# Antibody Fv designs against the Micromonospora dual OB-containing domain-containing protein

Target sequence: MLDIIDIPLLYPQPRGHQQENWVLDSSSRWVKAGSVTPSQISALAAISGPLWKNGWHTHNGLHDCLPAERADAADGSLKLIHLGHGLNLRVFVIGENFGNPRRRVQADFHFGGVQYNITVTDPIIEGAYRDRAIGEYALGASYLTISLGERFADERCHKFVAAIIGA

Starting heavy chain (HC) and light chain (LC), each numbered sequentially: VH: QVQLVQSGAEVQKPGASVKVSCKASGYTYNFYTINWVRQATGQGLEWMGWMHLQGGSTGYAQKFQGRVTLTRNTSISTAYMELTSLRSEDTAVYYCATSGDDGDRNPGILVYWGQGTLVTVSS VL: DIQLTQSPSSLSASVGDSVTITCRASQGISNYLAWYQQRPGKVPEVLIYAASNRISGVPSRFSGSGSGTDFTLTISSLQPEDVATYYCQKYSYDLITFGQGTRLEIK

Structure prediction before any mutation:
């Protein structure tokens, strides 16, 4: 049984490829809204295709961004995938050269014939791992929600692992 | 900490090719982007291209498109720059440099530089 | 493609002076501009990023400003070790461009 958690959202903010985009209400508490079975959630998971367009990478990532002009609104801004195994979390430090060291959690996984390395923004997972020893941590079978952000200042849209749900 | 060590000086004839290596150390992962920048004696900095070491993707300055090829060997954390059809104007010091890491911000700022490789093209 | 034009091409100043070097982009680049110092016989070193932020350890006499197309590097209270060529740089994941450089000499 997997829990559904209400994330308070204020209003839609669609932008090109981000037709489902919403502004998060950080002032509200998160609550459990219900539950789904593994079979129900597996029916919602994406079956095929890459996570948007591939071939572009941030400094720390693999296939974790694309040029904003290549983001297609018809592809949406949110995908749900299932990983039976092979999900690893990397914990490391960025920003040292800029005098702003901060810890990062990234997910390393294989999906649809492609190896990905993508920043984790799930606050529960970040909270559980960010302060652990620098290194890698294997996770069991999981569902991942992957989001595509709006055009960033670097003229790219970045991919994020927005949620990791144990299966 | 992070160090970039380049191969030694080269002397080549016009029409030949040169391949310069750049070995990186001090990073935990092969996540850095290697840039190549050249500087002829008494001249400014001229960006040639970049390569993402882990992913292998590349981008080239228009001036060098078709003459420069960037490759890598990730098992030894080494990037290579090959420049073909050499001319006397290609005589320069060739630097490799890594982009700093600020996550998804400030890409392409060159924080760590190799010592440079002098390539002399003489007839 | 974006071109960066620095002014002046060279300048000479005395220890203690304040100097300003400008960099103009051929089109808007927001604040994606860095400044580099290359001392004689040395490799380049980044001083400023995001138009105005100093890299850790850079003396406060170096300051940057600007956005869009017009950027400045100001060096206040010049020191003898500031003899160098200074470069502006537009940065991104895809394309990097350097200005032609500004040579600074101390009288």
């Amino acid at each position: 049984m997997l829990d559904i958690i209400d994330i308070p959202l204020l209003y839609p903010q669609p932008r090109g490829h981000q037709q489902e985009n919403w502004v998060l209400d950080s002032s509200s508490r998160w609550v459990k809204a219900g539950s789904v079975t593994p079979s129900q959630i597996s029916a919602l998971a994406a079956i095929s295709g890459p996570l948007w367009k591939n071939g572009w990478h941030t400094h720390n990532g693999l296939h974790d961004c694309l040029p904003a002009e290549r983001a297609d609104a018809a592809d949406g801004s949110l995908k749900l995938i299932h990983l039976g195994h092979g999900l690893n979390l990397r914990v490391f430090v960025i920003g040292e050269n800029f005098g702003n060291p901060r810890r990062r959690v990234q997910a390393d996984f294989h999906f649809g014939g492609v190896q990905y390395n993508i920043t984790v923004t799930d606050p529960i997972i970040e909270g559980a791992y960010r302060d652990r020893a620098i290194g890698e941590y294997a996770l069991g079978a999981s569902y991942l929600t992957i989001s595509l952000g709006e055009r960033f200042a670097d003229e790219r849209c970045h991919k994020f692992v927005a949620a990791i749900i144990g299966a | 900490q992070v160090q970039l060590v380049q191969s030694g000086a080269e002397v080549q004839k016009p029409g030949a090719s040169v391949k310069v290596s750049c070995k990186a150390s001090g990073y935990t992962y092969n996540f850095y982007t290697i840039n190549w920048v050249r500087q002829a004696t008494g001249q400014g900095l001229e960006w040639m291209g970049w390569m993402h070491l882990q992913g292998g993707s590349t981008g080239y300055a228009q001036k060098f498109q078709g003459r420069v090829t960037l490759t890598r060997n990730t098992s030894i954390s080494t990037a290579y720059m090959e420049l073909t059809s050499l001319r006397s104007e290609d005589t320069a010091v060739y630097y490799c440099a890594t982009s700093g890491d600020d996550g998804d911000r400030n890409p392409g700022i060159l924080v760590y530089w190799g010592q440079g490789t002098l390539v002399t093209v003489s007839s | 493609d974006i071109q960066l034009t620095q002014s002046p091409s060279s300048l000479s100043a005395s220890v203690g002076d304040s100097v300003t070097i400008t960099c103009r982009a051929s089109q808007g680049i927001s604040n994606y501009l860095a400044w580099y110092q290359q001392r004689p016989g040395k490799v380049p070193e980044v001083l400023i990023y995001a138009a105005s932020n100093r890299i850790s350890g850079v003396p406060s006499r170096f300051s940057g400003s600007g956005s869009g197309t017009d950027f400045t590097l100001t060096i206040s209270s010049l020191q003898p070790e500031d003899v160098a060529t200074y470069y502006c740089q537009k940065y991104s994941y895809d394309l990097i461009t350097f200005g032609q450089g500004t040579r600074l000499e101390i009288k």

No experiments stand behind these structures or binding outcomes; all were predictions.

## LC tyrosine 49 to glutamine

The design carrying LC tyrosine 49 to glutamine was predicted to bind far more weakly than the starting antibody, the initial reference. Both residues rested against target Phe98, but the HC Asp102 salt bridge to target Arg102 disappeared. An aromatic ring probably supported Phe98 better than a polar amide.

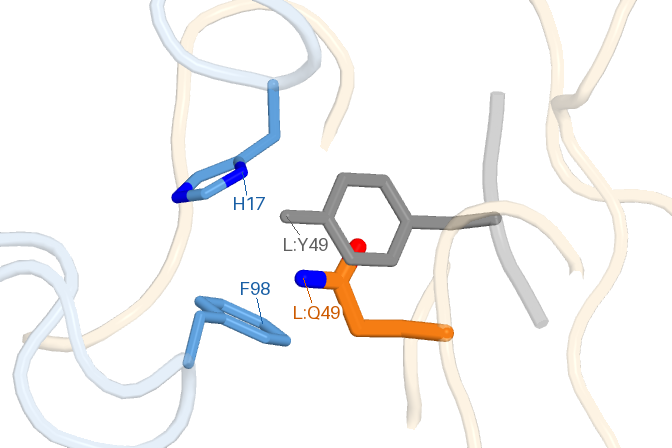
LC tyrosine 49 (gray) to glutamine (orange), with target His17 and Phe98 (blue). These views use one predicted model apiece and draw its polar contacts as dashes; some don't hold up in repeat predictions, and the text doesn't count them.

## HC aspartate 102 to glutamate, LC tyrosine 93 to serine

Predicted affinity after these two mutations stood below the reference's. HC Glu102 kept the salt bridge, whereas LC Ser93 lost the tyrosine's packing against target Thr58, Asp154 and Arg156. That loss may have mattered, but neither mutation was isolated.

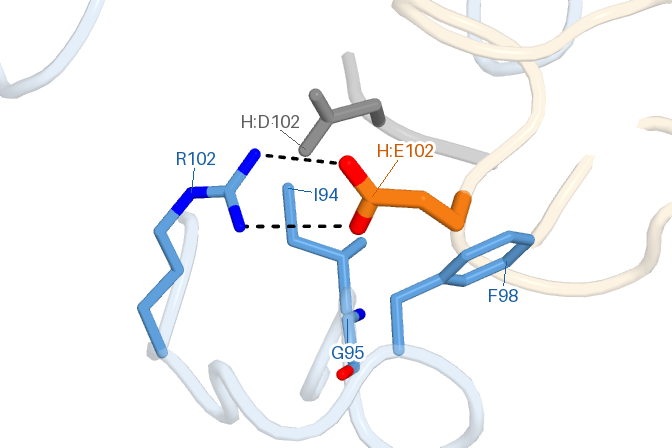
HC aspartate 102 to glutamate, with target Gly95, Phe98 and Arg102.

## HC histidine 52 to asparagine, HC glycine 55 to alanine

For this double mutant, computed affinity fell sharply from the reference. HC His52 had lain against target His57 and hydrogen-bonded to the backbone of target Thr58 and Gly61. HC Asn52 only grazed that loop, perhaps lacking the reach, while HC Ala55 remained as peripheral as glycine.

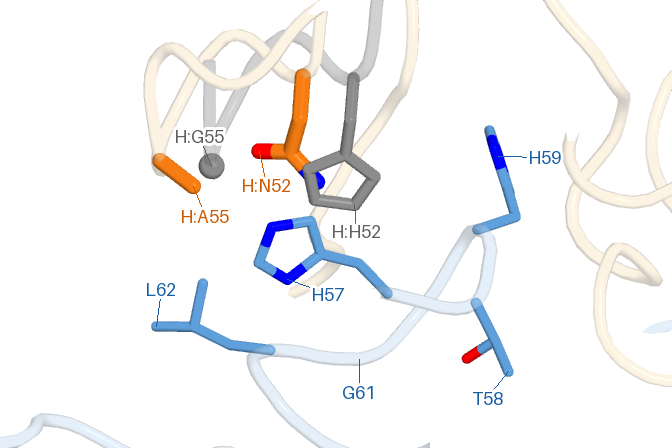
HC histidine 52 to asparagine and glycine 55 to alanine, with target His57, Thr58 and Gly61.

## HC glycine 55 to lysine, LC tyrosine 49 to phenylalanine

The design carrying this pair greatly underperformed the reference in predicted binding. HC Gly55 had skimmed target His57 and Leu62, and LC Tyr49 had met target Phe98. The new complex could not be modelled reliably, so contacts offered no explanation.

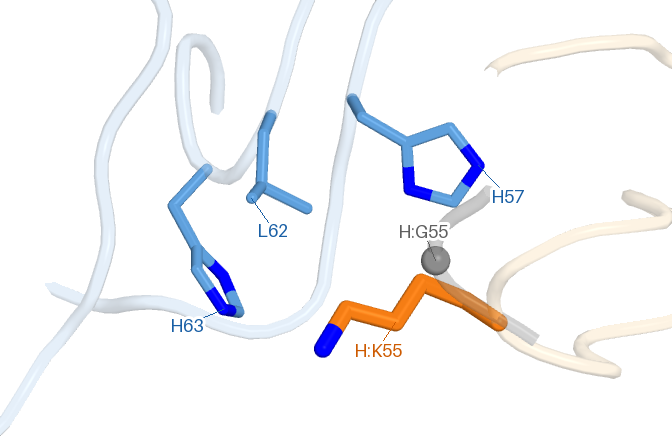
HC glycine 55 to lysine, with target His57, Leu62 and His63.

## HC threonine 33 to valine, HC aspartate 102 to isoleucine

Expected affinity after these two hydrophobic substitutions stood far below the reference's. HC Thr33 had bonded through its backbone to target His59, and HC Asp102 had paired with target Arg102. Isoleucine could not supply that charge, but an uncertain binding arrangement left the cause unresolved.

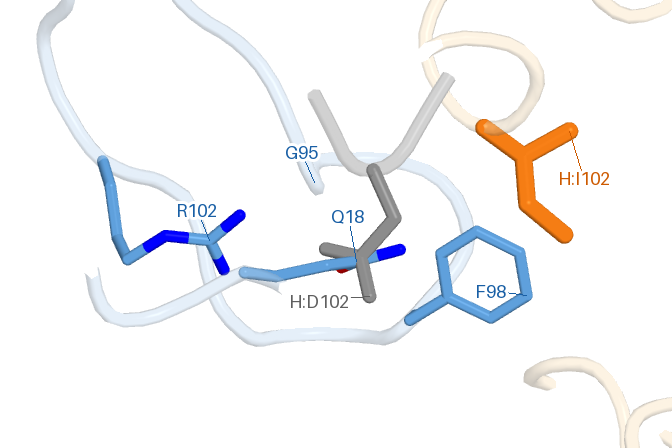
HC aspartate 102 to isoleucine, with target Gly95, Phe98 and Arg102.

## LC tyrosine 32 to asparagine

For LC tyrosine 32 to asparagine, predicted affinity stayed about level with the reference, which was retained. Tyrosine had hydrogen-bonded to the backbone of target Ala153 and Asp154, while asparagine made no lasting contact. Those bonds therefore appeared dispensable.

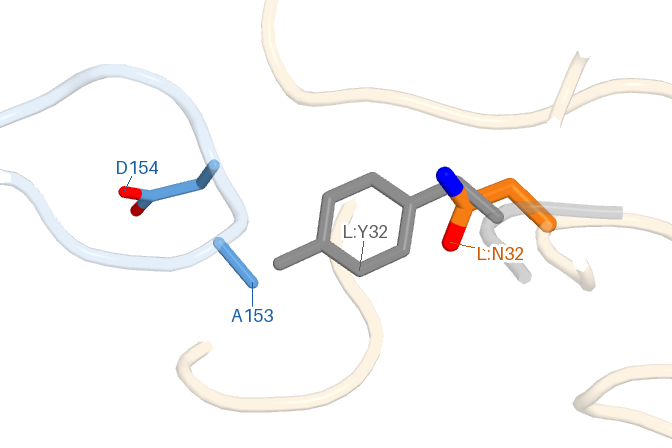
LC tyrosine 32 to asparagine, with target Ala153 and Asp154.

## HC serine 57 to asparagine

The design carrying HC serine 57 to asparagine underperformed the reference in modelled binding. Serine had only brushed target Gly55 and His57; asparagine packed against and hydrogen-bonded to both. These gains did not explain the decline, although burying polar groups can cost more than their new bonds return.

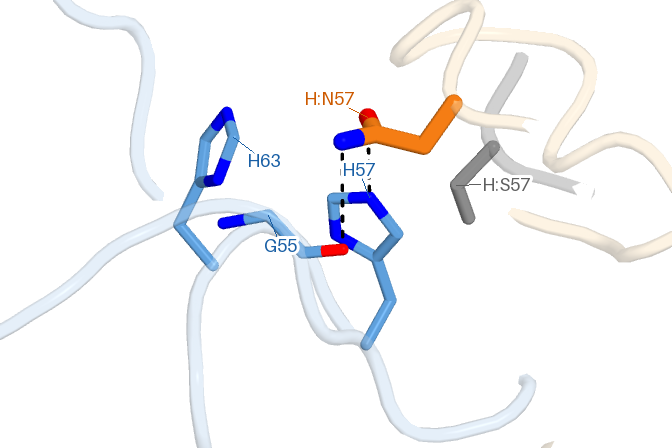
HC serine 57 to asparagine, with target Gly55 and His57.

## HC glycine 55 to glutamine

Computed affinity after HC glycine 55 to glutamine stood below the reference's. Glutamine added packing against target Trp56 and His57 and a hydrogen bond to target Arg156. However, HC His52 lost its bonds to the target backbone, suggesting that new contacts had displaced more valuable ones.

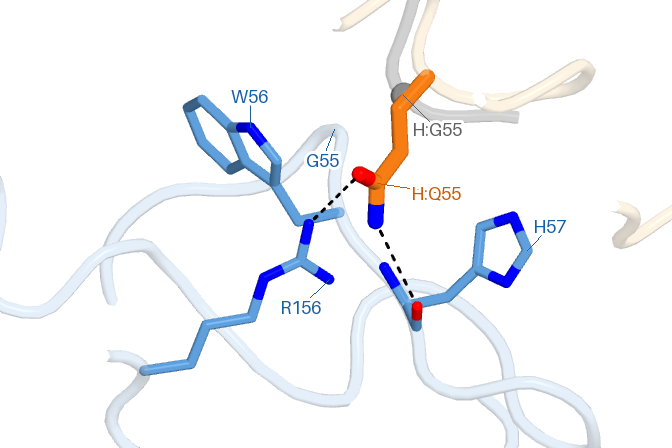
HC glycine 55 to glutamine, with target Trp56, His57 and Arg156, the old binder overlaid on the new pose.

## HC aspartate 102 to serine

For HC aspartate 102 to serine, predicted affinity fell relative to the reference. Serine still touched target Phe98 but lost the salt bridge and backbone hydrogen bond to target Arg102. This single mutation pointed to a preference for negative charge here.

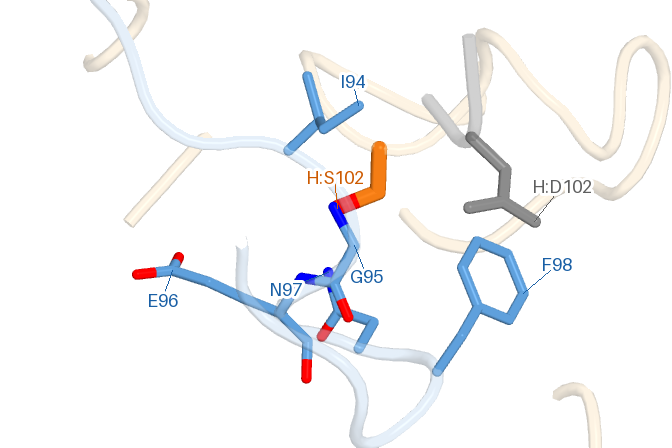
HC aspartate 102 to serine, with target Gly95 and Phe98, the old binder overlaid on the new pose.

## HC aspartate 102 to threonine

The design carrying HC aspartate 102 to threonine trailed the reference widely in predicted binding. Threonine gained a backbone bond to target Gly95 but lost both target Arg102 and Phe98, and HC Asp101 left target Ile94. Branching near the backbone, shared with isoleucine, may have suited this loop poorly.

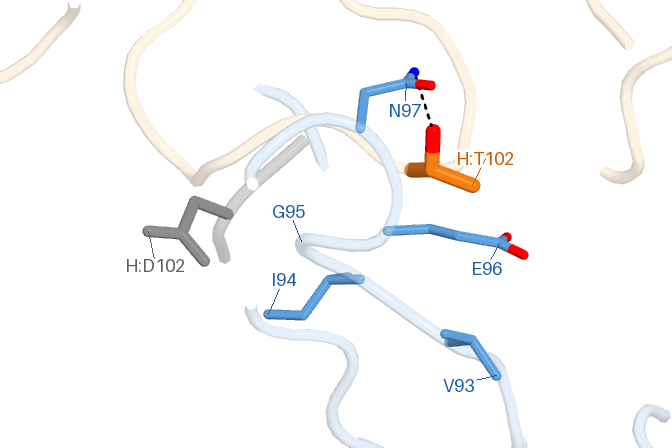
HC aspartate 102 to threonine, with target Ile94 and Gly95, the old binder overlaid on the new pose.

## HC proline 107 to glycine

Modelled affinity after HC proline 107 to glycine stood below the reference's. Proline had made no persistent target contact, and glycine merely grazed target His59, yet the HC Asp102 salt bridge vanished. Proline's rigidity plausibly helped hold the loop in its binding shape.

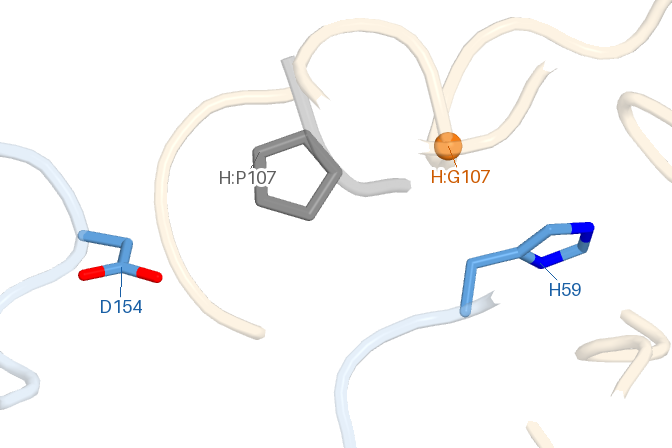
HC proline 107 to glycine, with target His59 and Asp154.

## HC glycine 55 to asparagine, HC aspartate 104 to glutamate

With both mutations, expected affinity dropped steeply from the reference. HC Asp104 had rested against target His158, and HC Gly55 had sat near target His57. Both residues grew, but no dependable structure emerged to show whether either caused crowding.

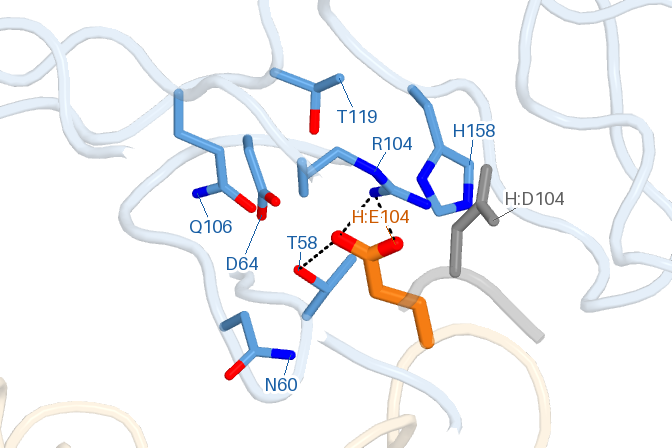
HC aspartate 104 to glutamate, with target Thr58, Arg104 and His158.

## HC phenylalanine 31 to tyrosine, LC tyrosine 49 to phenylalanine

The design carrying these two aromatic exchanges outperformed the reference in predicted binding and replaced it. LC Phe49 kept a ring against target Phe98, while HC Tyr31 only brushed target His59 and Asn60, loosening phenylalanine's contact with the latter. Elsewhere, HC Tyr29 gained target Phe92 and HC Asp104 engaged target His59, as LC Tyr32 and Tyr93 shed some packing.

Neither mutation could be credited alone. Still, LC Phe49 was tolerated here, casting suspicion on HC Lys55 in their earlier pairing.

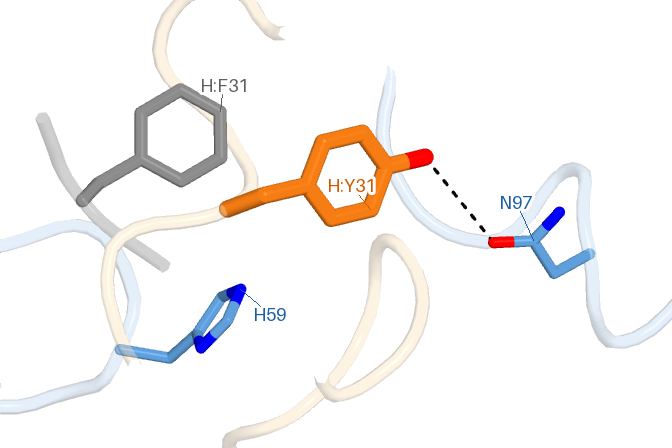
HC phenylalanine 31 to tyrosine, with target His59 and Asn97, the old binder overlaid on the new pose.

## HC tyrosine 32 to serine, HC glycine 103 to leucine

Predicted affinity after these mutations stood far below the new reference's. HC Ser32 gave up the ring's packing against target His59, which HC Leu103, like glycine, scarcely reached. The binder shifted, and HC Asp101 lost contacts with target Gly95 and Glu96. Either the missing ring or the added bulk could have been responsible.

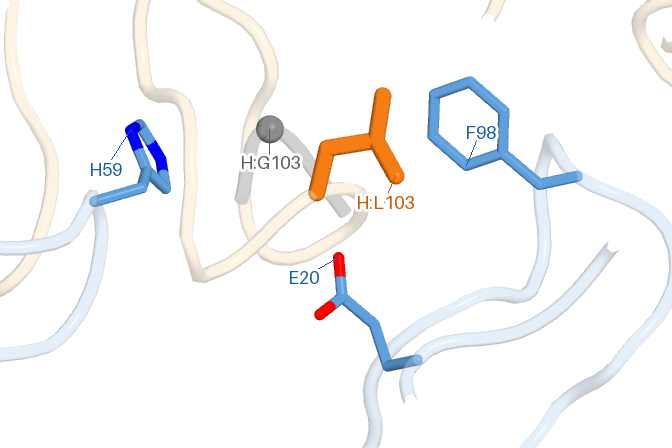
HC glycine 103 to leucine, with target Glu20, His59 and Phe98.

## HC asparagine 106 to tyrosine

For HC asparagine 106 to tyrosine, computed affinity rose above the reference's, and the mutation was kept. Both residues lay against target Phe98, but tyrosine probably offered it a broader nonpolar surface. HC Tyr31 also gained target Leu62, although some contacts elsewhere lapsed, including HC Tyr29 with target Phe92.

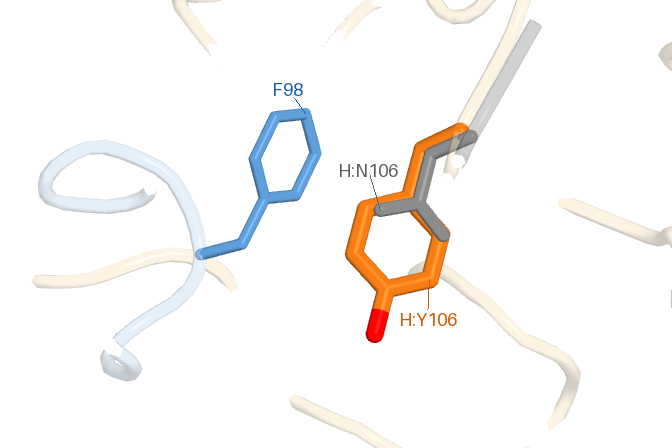
HC asparagine 106 to tyrosine, with target Phe98.

## What the predictions favored

The best design combined HC phenylalanine 31 to tyrosine, HC asparagine 106 to tyrosine and LC tyrosine 49 to phenylalanine. It was predicted to bind far better than the start, with a confidently modelled interface.

Its sequence: VH: QVQLVQSGAEVQKPGASVKVSCKASGYTYNYYTINWVRQATGQGLEWMGWMHLQGGSTGYAQKFQGRVTLTRNTSISTAYMELTSLRSEDTAVYYCATSGDDGDRYPGILVYWGQGTLVTVSS VL: DIQLTQSPSSLSASVGDSVTITCRASQGISNYLAWYQQRPGKVPEVLIFAASNRISGVPSRFSGSGSGTDFTLTISSLQPEDVATYYCQKYSYDLITFGQGTRLEIK

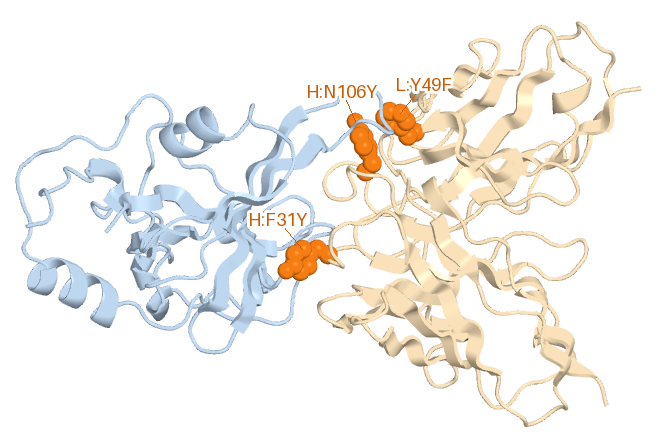
The final complex, with the target pale blue, the binder pale orange and mutated side chains as orange spheres.

The predictions favored aromatic and aliphatic side chains around target Phe98, supplied by HC Tyr106, HC Ile109, LC Phe49 and LC Ile55. Nearby, they favored aspartates: HC Asp101 gripped target Ile94 through Asn97, HC Asp102 paired with target Arg102, and HC Asp104 with target Arg104. Of these, HC Asp102 had the clearest support from single mutations.

Along target His57 through Leu62, the preferred residues combined rings with hydrogen bonding: HC His52, Tyr32 and Tyr31, the last also bonding to target Asp108. LC Tyr32 appeared replaceable.

The predictions argued against neutralizing HC Asp102, removing the ring at LC position 49, loosening HC Pro107, or enlarging HC Gly55 or Ser57, even where the larger side chain added contacts.